The target is a tRNA intron endonuclease catalytic domain-containing protein from Trypanosoma.

Target sequence: MASGSGRGEGVGEHRPNPIVRVVGVNGPLFVCEDSSVLSKFPQMYKKDYSGPHLGVEELEYLSEFVSIEFITAEDRQYWASLRMRHEFSCRVYRHLTDKMGLFLRHGSQFGAAFIGYRDLKDHGNCLVYFGPLSQLSATAAARVAASVGKEAWVVEEFPIKATGCLSVSKIESYWGPSGQGGNSVCGDKGGKCVKKRRLSYTPIVQL

Starting nanobody, numbered sequentially rather than by an antibody scheme: EVQLVESGGGLVQAGGSLRLSCVASGIIDDGRLMAWYRQPPGNERDWVATIKRRVSLYADSVKGRFTVSRDNAKNTLYLQMNSLEPEDTATYYCWDKRDDIWGQGTLVTVSS

Predicted starting complex, target first:
């Protein structure tokens, strides 16, 4: 329950916010009391669990909208430590949710950080990987995503732009000559074209 | 720095409807978390609704009756209030989280 306002009559200034209570921890997940506020975050209701169960990225995102109360100080401290360790994934979660309009769920079964959905009722749109990826890892990500009918996306911090900015790219694997880097393999092999597996990175357009 | 001005309040009969507007002096976009609060006479300010992108949240007391929306072209946040009850009587305030700025409020009085 939020309390007060910025200009309350002699009771001091405070900002009333809706409250969500964390009542426990189940492995990596925070167990929250159900509430009508949480119904607006359907990705926070996981199939194998009763009621809302939130990962660190989900709880961090939710904390923007509500005040988070913990039954125990131990669970609050656990969240504090997880937020620090998972700072990048929390930023990616916020970015993809806010700027790309995605719902996110864990993607560990595909070696990905997240599965991205445009609509939770549909099959996932993409597998999200944290970059930078080696050429081998990017090739594997593209192949895994293609094998399940999804796009492979890589998210990384801009190496040449302002600190804290994220770039999101689609990874595609294709067969073709090496282009400029290795010169045209087709022209160098006496008339027999030797193709190599190549990667392309296409920036994902925000909304 | 954004400034917020609410309008659209007034006297309305129970069961009636009213639309409040909150005009921002600067550009607001979908990434801004904005909210409506209300202060009933003699009481503390209560949360009513929040909007950010595709997420809209409502207090239980207004869910199904009130709708928050945003028109970015007009830099305006709206609160559509339907099926009004005397308990909805309050001064309604618009709030922008990014700058922690409140409007001056608009009074809504619902008579029985």
């Amino acid at each position: 329950m939020a309390s007060g306002s910025g200009r309350g009559e002699g009771v001091g200034e405070h900002r009333p916010n809706p409250i969500v209570r964390v009542v426990g921890v189940n492995g990596p997940l925070f167990v929250c009391e159900d509430s009508s506020v949480l119904s607006k975050f359907p990705q926070m209701y996981k199939k194998d669990y009763s009621g809302p169960h939130l990962g660190v990225e989900e709880l961090e995102y939710l904390s923007e909208f509500v005040s988070i109360e913990f039954i125990t100080a131990e669970d609050r401290q656990y969240w504090a430590s997880l937020r620090m360790r998972h700072e990048f994934s929390c930023r990616v979660y916020r970015h993809l949710t806010d700027k790309m309009g995605l719902f996110l769920r864990h993607g560990s079964q595909f070696g990905a950080a997240f599965i991205g959905y445009r609509d939770l009722k549909d099959h996932g749109n993409c597998l999200v990987y944290f970059g930078p990826l080696s050429q081998l890892s990017a090739t594997a990500a593209a192949r895994v995503a293609a094998s399940v009918g999804k796009e492979a996306w890589v998210v990384e911090e801009f190496p040449i732009k302002a600190t804290g900015c994220l770039s999101v790219s689609k990874i595609e694997s294709y067969w073709g000559p090496s282009g400029q880097g290795g010169n045209s393999v087709c022209g160098d092999k006496g008339g027999k074209c030797v193709k190599k597996r190549r990667l392309s990175y296409t920036p994902i357009v925000q909304l | 720095e954004v400034q917020l001005v609410e309008s659209g309040g007034g006297l309305v009969q129970a069961g009636g409807s009213l639309r409040l507007s909150c005009v921002a002096s600067g550009i607001i976009d979908d990434g801004r978390l904005m909210a409506w609060y209300r202060q009933p006479p003699g009481n503390e300010r209560d949360w009513v609704a929040t909007i950010k992108r595709r997420v809209s949240l409502y207090a239980d007391s207004v869910k199904g009756r009130f709708t928050v929306s945003r028109d970015n072209a007009k830099n305006t946040l709206y609160l559509q209030m339907n099926s009004l009850e005397p308990e909805d009587t309050a001064t309604y305030y618009c709030w922008d989280k990014r700058d922690d700025i409140w409007g001056q409020g608009t009074l809504v009085t619902v008579s029985s």

All structures and binding effects described here are computed, and none of these nanobodies has been made or measured.

## Variant 1: p.Arg54Tyr

The starting nanobody is the first template, the best design so far, on which each variant is built and against which it is judged. Its CDR2 residue Arg54 rests against target Gly101. Replacing it with tyrosine is predicted to be very harmful, and the template is kept. The variant has no reliable binding pose. A rigid ring may fit poorly where the flexible arginine lies, although the contacts do not establish this.

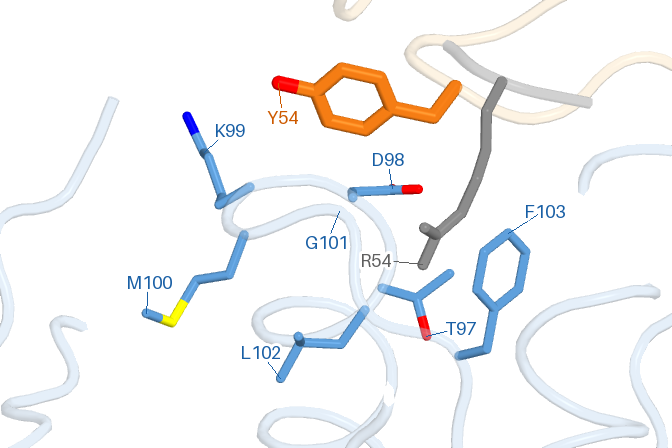
Close-up of p.Arg54Tyr near target Asp98, Gly101 and Phe103, with the old side chain in gray, the new one in orange and target residues in blue. The close-ups each come from a single predicted structure, whose polar contacts are dashed; the text follows the consensus of the predictions, so the two can differ.

## Variant 2: p.Leu57Phe

Leu57 of CDR2 sits among target Val37, Lys40, Phe41 and Phe65. Phenylalanine here is predicted to be strongly harmful and is not retained. The nanobody can no longer be placed with confidence. Both side chains are hydrophobic, so the likely problem is shape, with a broad ring entering a space that suits leucine.

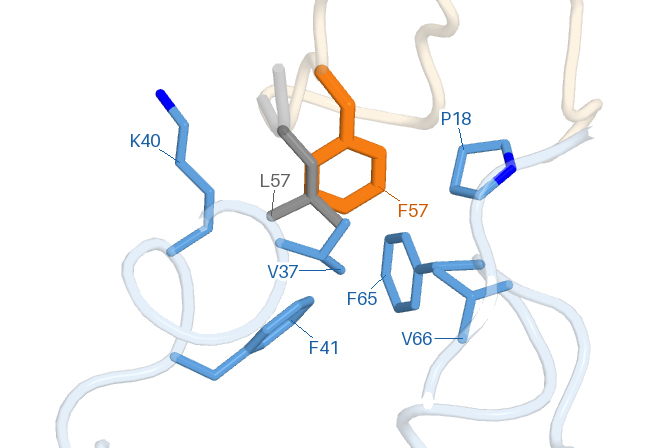
The p.Leu57Phe site with target Val37, Lys40, Phe41 and Phe65.

## Variant 3: p.Lys52Tyr

CDR2 residue Lys52 forms salt bridges with target Glu64 and Asp98 and lies against target Phe65. The change to tyrosine is predicted to be severely harmful, so lysine stays. No dependable complex emerges. Tyrosine lacks a positive charge and probably leaves these acidic target residues without their partner.

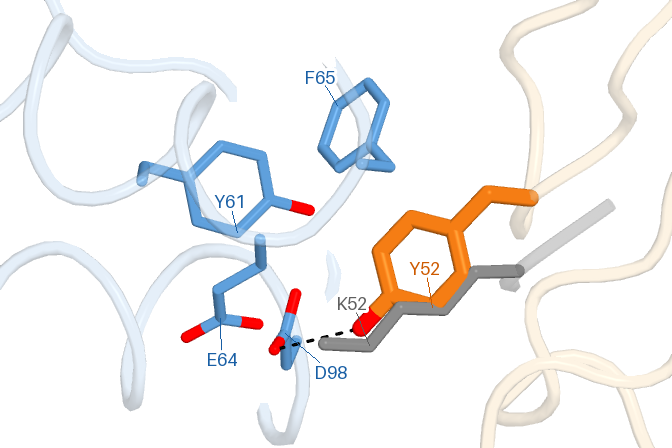
The p.Lys52Tyr mutation beside target Tyr61, Glu64, Phe65 and Asp98.

## Variant 4: p.Lys97Ile

In CDR3, Lys97 donates a hydrogen bond to the backbone of target Glu64. Isoleucine in its place is predicted to be very harmful and is discarded. The binding mode becomes uncertain, plausibly because a shorter, nonpolar side chain cannot supply that bond.

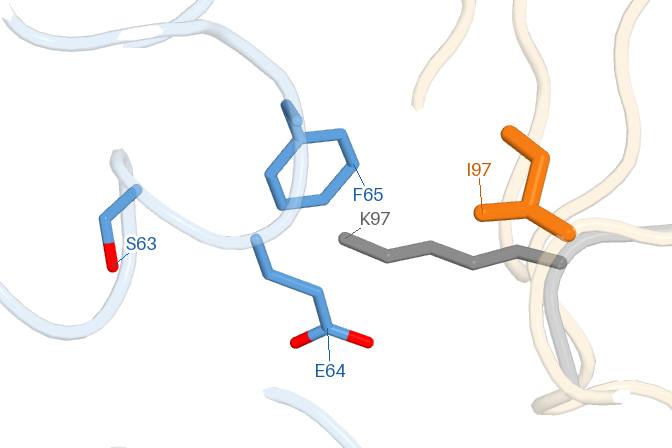
The p.Lys97Ile variant laid onto the template's pose, near target Ser63, Glu64 and Phe65.

## Variant 5: p.Gly31Thr/p.Ser56Thr

Gly31 in CDR1 has no persistent contact with the target, while Ser56 in CDR2 only grazes target Lys40. Together, the threonines are predicted to be helpful, and this variant becomes the template.

Thr31 lightly touches target Asp98 and Lys99, and Thr56 forms a backbone hydrogen bond with target Lys40. Framework Lys63 also gains a hydrogen bond to target Ser36. Threonine branches close to the backbone and restricts its motion, which may steady either loop. The benefit cannot be assigned to one mutation.

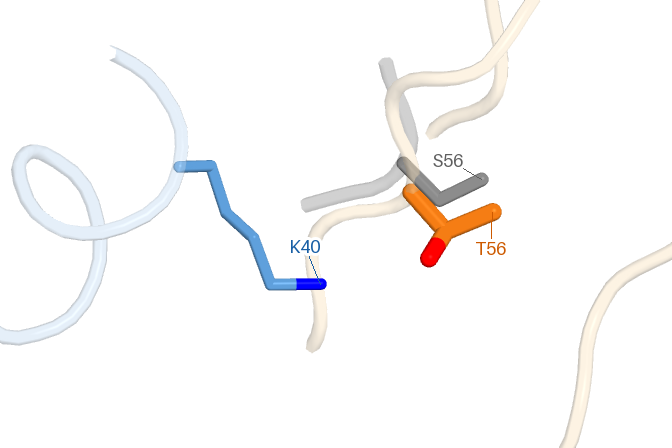
The p.Ser56Thr mutation next to target Lys40.

## Variant 6: p.Lys52His/p.Arg53Leu

Lys52 bridges target Glu64 and Asp98 and leans on target Glu64 and Phe65. Its CDR2 neighbor Arg53 lies against target Asp98 and hydrogen bonds to that residue's backbone. The double mutation is predicted to be highly harmful, leaving the template unchanged. No trustworthy pose remains. Histidine is shorter than lysine and mostly uncharged, and leucine cannot make the arginine's hydrogen bond, so this variant alone does not show which change matters.

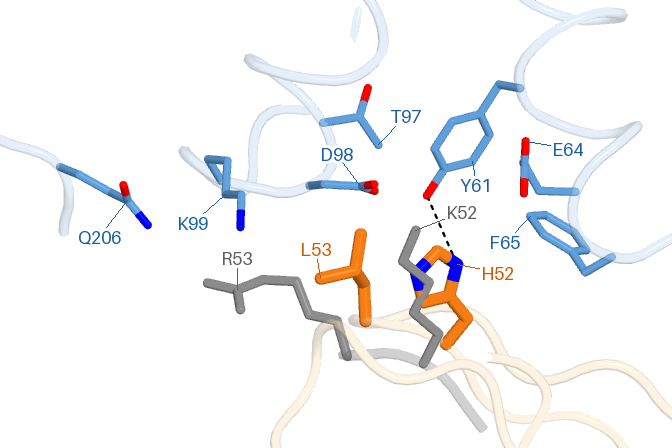
The p.Lys52His/p.Arg53Leu pair with target Glu64, Phe65, Asp98 and Lys99.

## Variant 7: p.Lys52Arg/p.Lys97Tyr

Both of these nanobody lysines engage target Glu64, Lys52 through a salt bridge and Lys97 through side-chain packing and a hydrogen bond to its backbone. Their joint replacement is predicted to be very harmful and is dropped. The complex is not modelled with confidence. Arginine preserves the charge at position 52 but has a bulkier tip, while tyrosine changes both charge and shape at 97. Either or both could be responsible.

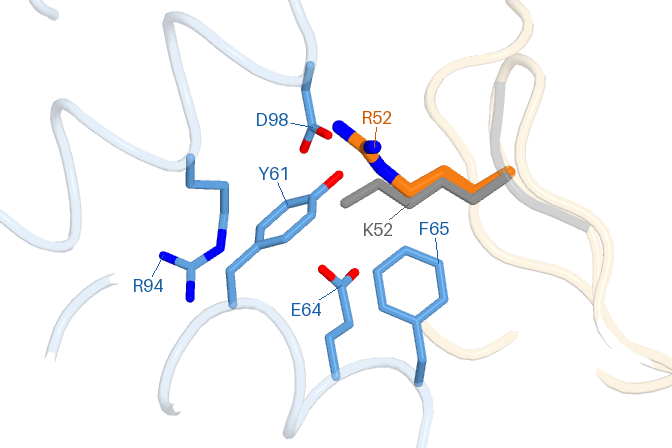
The p.Lys52Arg mutation laid onto the template's pose, among target Glu64, Phe65, Arg94 and Asp98.

## Variant 8: p.Ile101Tyr

Ile101, in CDR3, makes no lasting contact with the target. Tyrosine is predicted to be harmless but brings no clear gain, and it is not adopted.

Tyr101 rests on target Gly6. Nanobody Glu1 gains a salt bridge with target Arg7, and nanobody Asp100 and Trp102 form backbone-to-backbone hydrogen bonds with target Gly8 and Gly6, respectively. All these partners lie in the target's glycine-rich N-terminal segment. It is probably flexible, and the cost of holding it still may offset the added contacts.

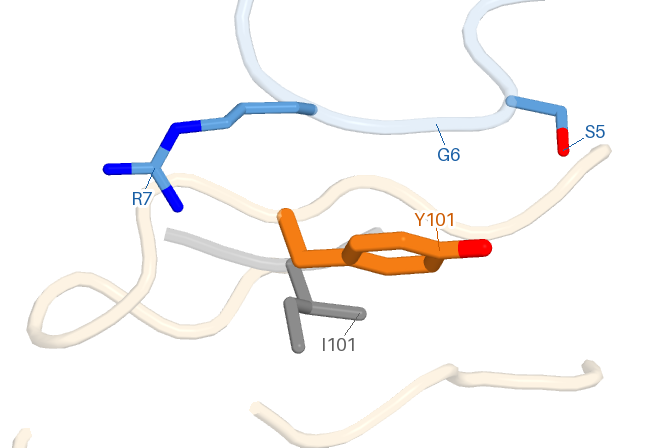
The p.Ile101Tyr mutation alongside target Ser5, Gly6 and Arg7.

## Variant 9: p.Arg53Leu

This time Arg53, which contacts target Asp98 and hydrogen bonds to its backbone, changes while Lys52 is left in place. On its own, the leucine is predicted to be helpful, and it is carried into a new template.

Leu53 still lies against target Asp98, without the hydrogen bond. The pose shifts, bringing nanobody Lys52 near the like charge of target Arg94. These contacts do not readily explain the gain, though removing a positive charge near target Lys99 may contribute. The result points to histidine at 52 as the likely problem in variant 6.

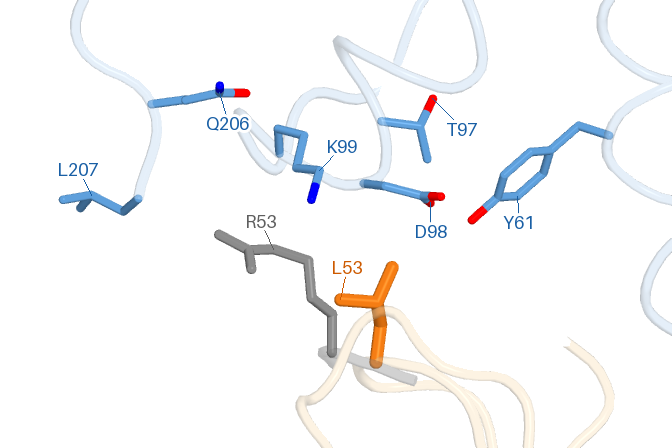
The p.Arg53Leu mutation near target Tyr61, Thr97, Asp98 and Lys99.

## Variant 10: p.Arg98Tyr

The nanobody's Arg98, in CDR3, has no stable partner on the target. Exchanging it for tyrosine is predicted to be harmless, with no real advantage, so the template stands. Tyr98 also stays clear of the target, which probably explains why the change in charge and shape matters so little.

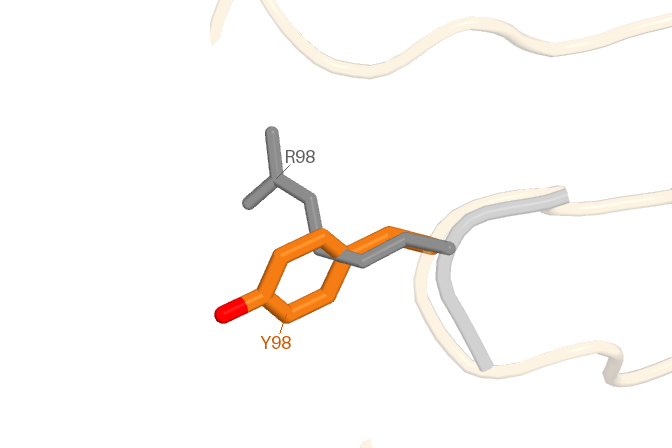
The p.Arg98Tyr site, with no target residue close enough to be drawn.

## Variant 11: p.Thr31Val

In the current template, CDR1 residue Thr31 sits against target Asp98. Valine is predicted to be harmless, performing about as well, and threonine is kept. Val31 makes the same contact. The two side chains are nearly identical in shape, which suggests that the threonine hydroxyl contributes little here.

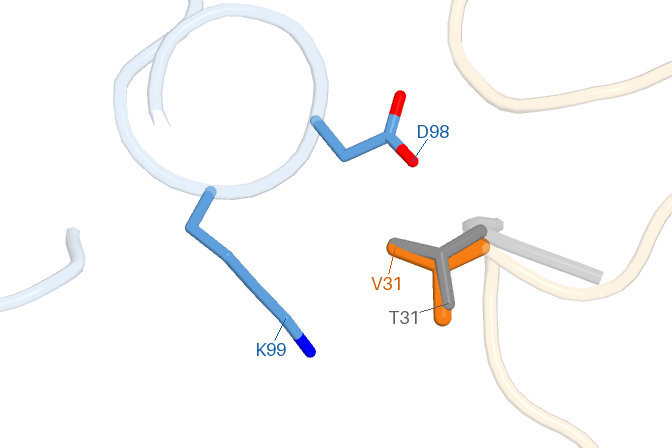
The p.Thr31Val mutation beside target Asp98 and Lys99.

## Variant 12: p.Val55Ile/p.Arg98Tyr

Val55 in CDR2 nestles against target Phe41 and Phe65, whereas nanobody Arg98 is out of contact. This combination is predicted to be neutral and does not replace the template. Ile55 meets the same aromatic rings, and Tyr98 again finds no partner. The hydrophobic patch appears to accept an extra carbon without rewarding it.

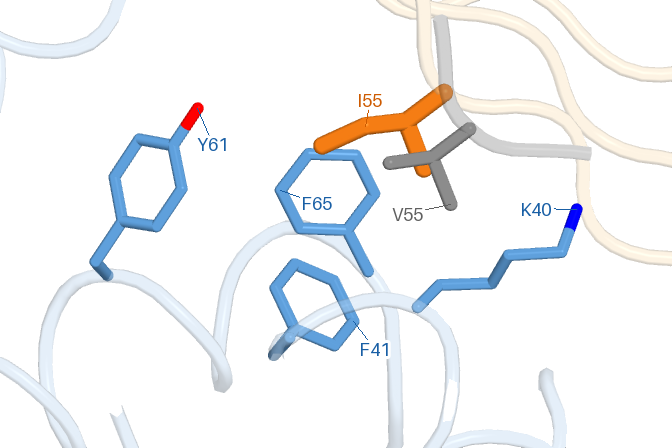
The p.Val55Ile mutation with target Lys40, Phe41, Tyr61 and Phe65.

## Variant 13: p.Arg54Thr/p.Val55Ile

Arg54 now only brushes target Phe103, while Val55 contacts target Phe41 and Phe65. The two mutations are predicted to be harmless overall, and neither is carried forward. Thr54 has no consistent target contact, and Ile55 preserves the hydrophobic packing. Arginine therefore seems dispensable at 54. The large loss in variant 1 may reflect the bulk of tyrosine rather than the missing charge, although that variant used an earlier template.

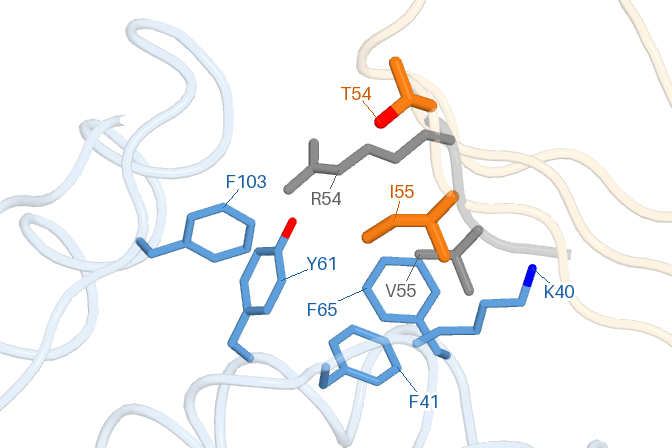
The p.Arg54Thr/p.Val55Ile pair near target Phe41, Phe65 and Phe103.

## Variant 14: p.Lys52Phe

Lys52 retains its salt bridges to target Glu64 and Asp98 and its contact with target Phe65, but it also lies close to positively charged target Arg94. Phenylalanine is predicted to be very harmful and is rejected. The variant yields no credible pose. Any relief of repulsion from target Arg94 is apparently outweighed by losing the salt bridges or by adding a bulky ring.

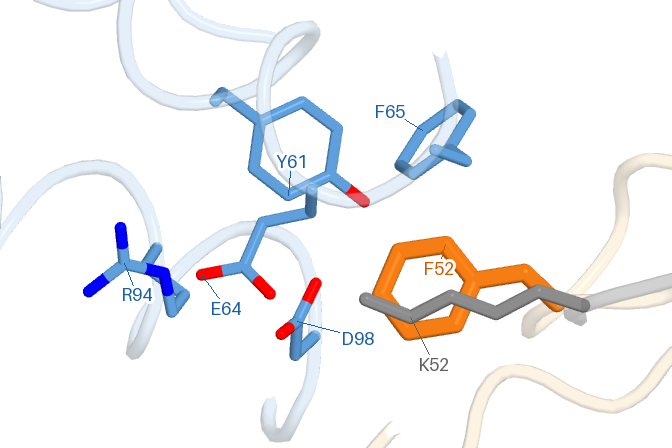
The p.Lys52Phe mutation among target Glu64, Phe65, Arg94 and Asp98.

## Variant 15: p.Arg32His/p.Arg98Tyr

Neither Arg32 in CDR1 nor Arg98 in CDR3 maintains contact with the target. Replacing both is predicted to be harmless, with no clear improvement, and the template is retained. His32 and Tyr98 likewise remain off the interface, so these positive charges appear unimportant to the modelled binding.

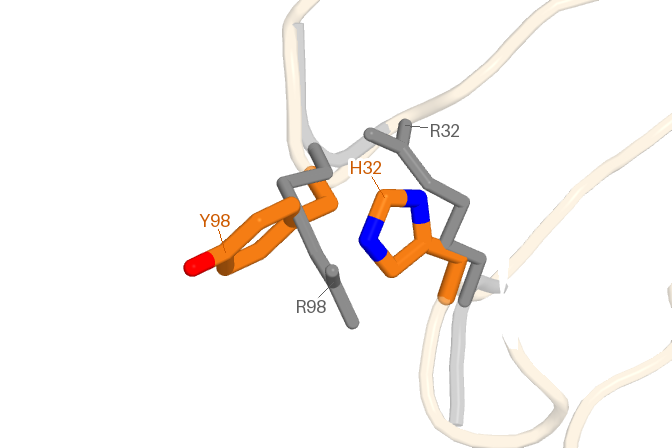
The p.Arg32His/p.Arg98Tyr pair, with no target residue near enough to be shown.

## Variant 16: p.Lys52Ile

Isoleucine replaces the CDR2 lysine that pairs with target Glu64 and Asp98 and lies along target Phe65. The effect is predicted to be severely harmful, and Lys52 remains. The nanobody's position on the target becomes unreliable. Isoleucine has no ring, so aromatic bulk alone is unlikely to explain the losses at this site.

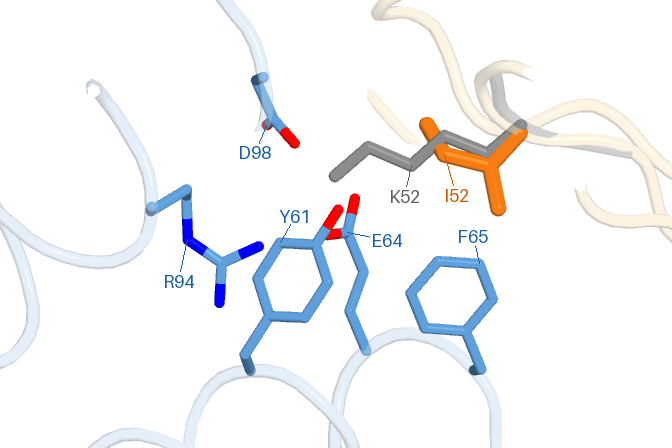
The p.Lys52Ile variant laid onto the template's pose, with target Glu64, Phe65, Arg94 and Asp98.

## Variant 17: p.Lys52Ser

Here the same nanobody lysine, linking target Glu64 and Asp98, gives way to a small polar residue. Serine is predicted to be very harmful as well, and the template is unchanged. Again no pose is well supported. Serine should not crowd the site, so the simplest inference is that this position needs both a positive charge and the length to deliver it.

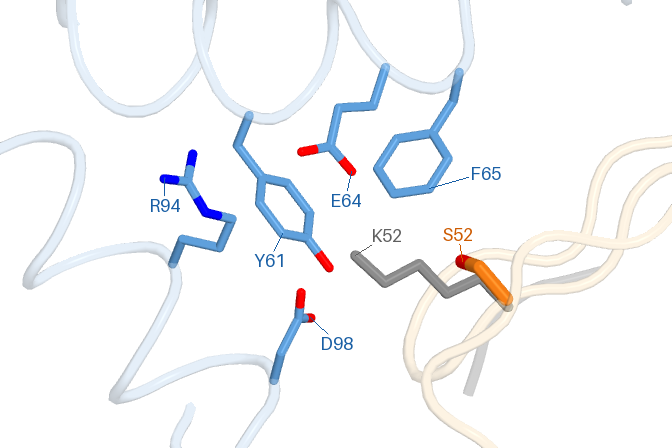
The p.Lys52Ser mutation near target Glu64, Phe65, Arg94 and Asp98.

## Final design and target preferences

The best design overall is variant 9, which carries p.Gly31Thr/p.Arg53Leu/p.Ser56Thr. It is predicted to bind far better than the starting nanobody, and its interface is modelled with confidence.

Final sequence: EVQLVESGGGLVQAGGSLRLSCVASGIIDDTRLMAWYRQPPGNERDWVATIKLRVTLYADSVKGRFTVSRDNAKNTLYLQMNSLEPEDTATYYCWDKRDDIWGQGTLVTVSS

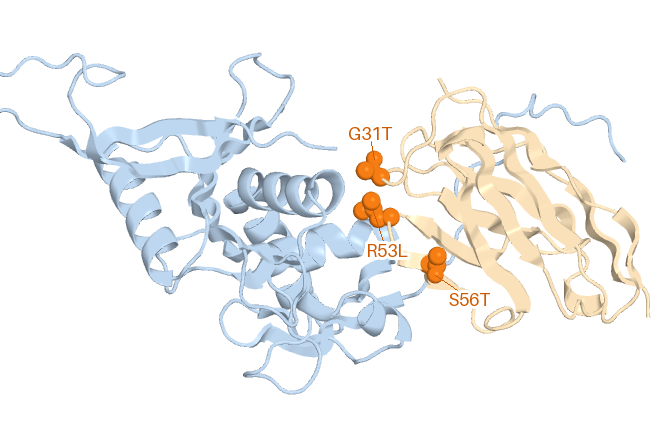
The whole final complex, with the target in pale blue, the nanobody in pale orange and the side chains that differ from the start as orange spheres.

The predictions favor keeping Lys52 between the helical target residues Glu64 and Asp98. Aromatic, aliphatic and small polar replacements are all strongly disfavored, as is the arginine-containing variant, although it also changes position 97. Lysine is preferred at 97 too, where it reaches the backbone of target Glu64.

The hydrophobic surface formed by target Val37, Phe41 and Phe65 favors medium-sized aliphatic side chains: valine or isoleucine at nanobody position 55 and leucine at 57, with Leu33 also covering target Phe65. Beside target Asp98, leucine is preferred to arginine at 53. Threonines at 31 and 56 are favored as a pair, and valine serves about equally at 31. Nanobody Tyr37, Trp47 and Trp95 meet the target loop from Arg15 to Pro18, and nanobody Lys63 bonds to target Ser36, but these positions are not varied.

The predictions argue against removing either key lysine, or introducing tyrosine at 54 or phenylalanine at 57. They show little to gain from the substitutions tried at nanobody positions 32 and 98, or from added contacts with the target's N-terminal segment.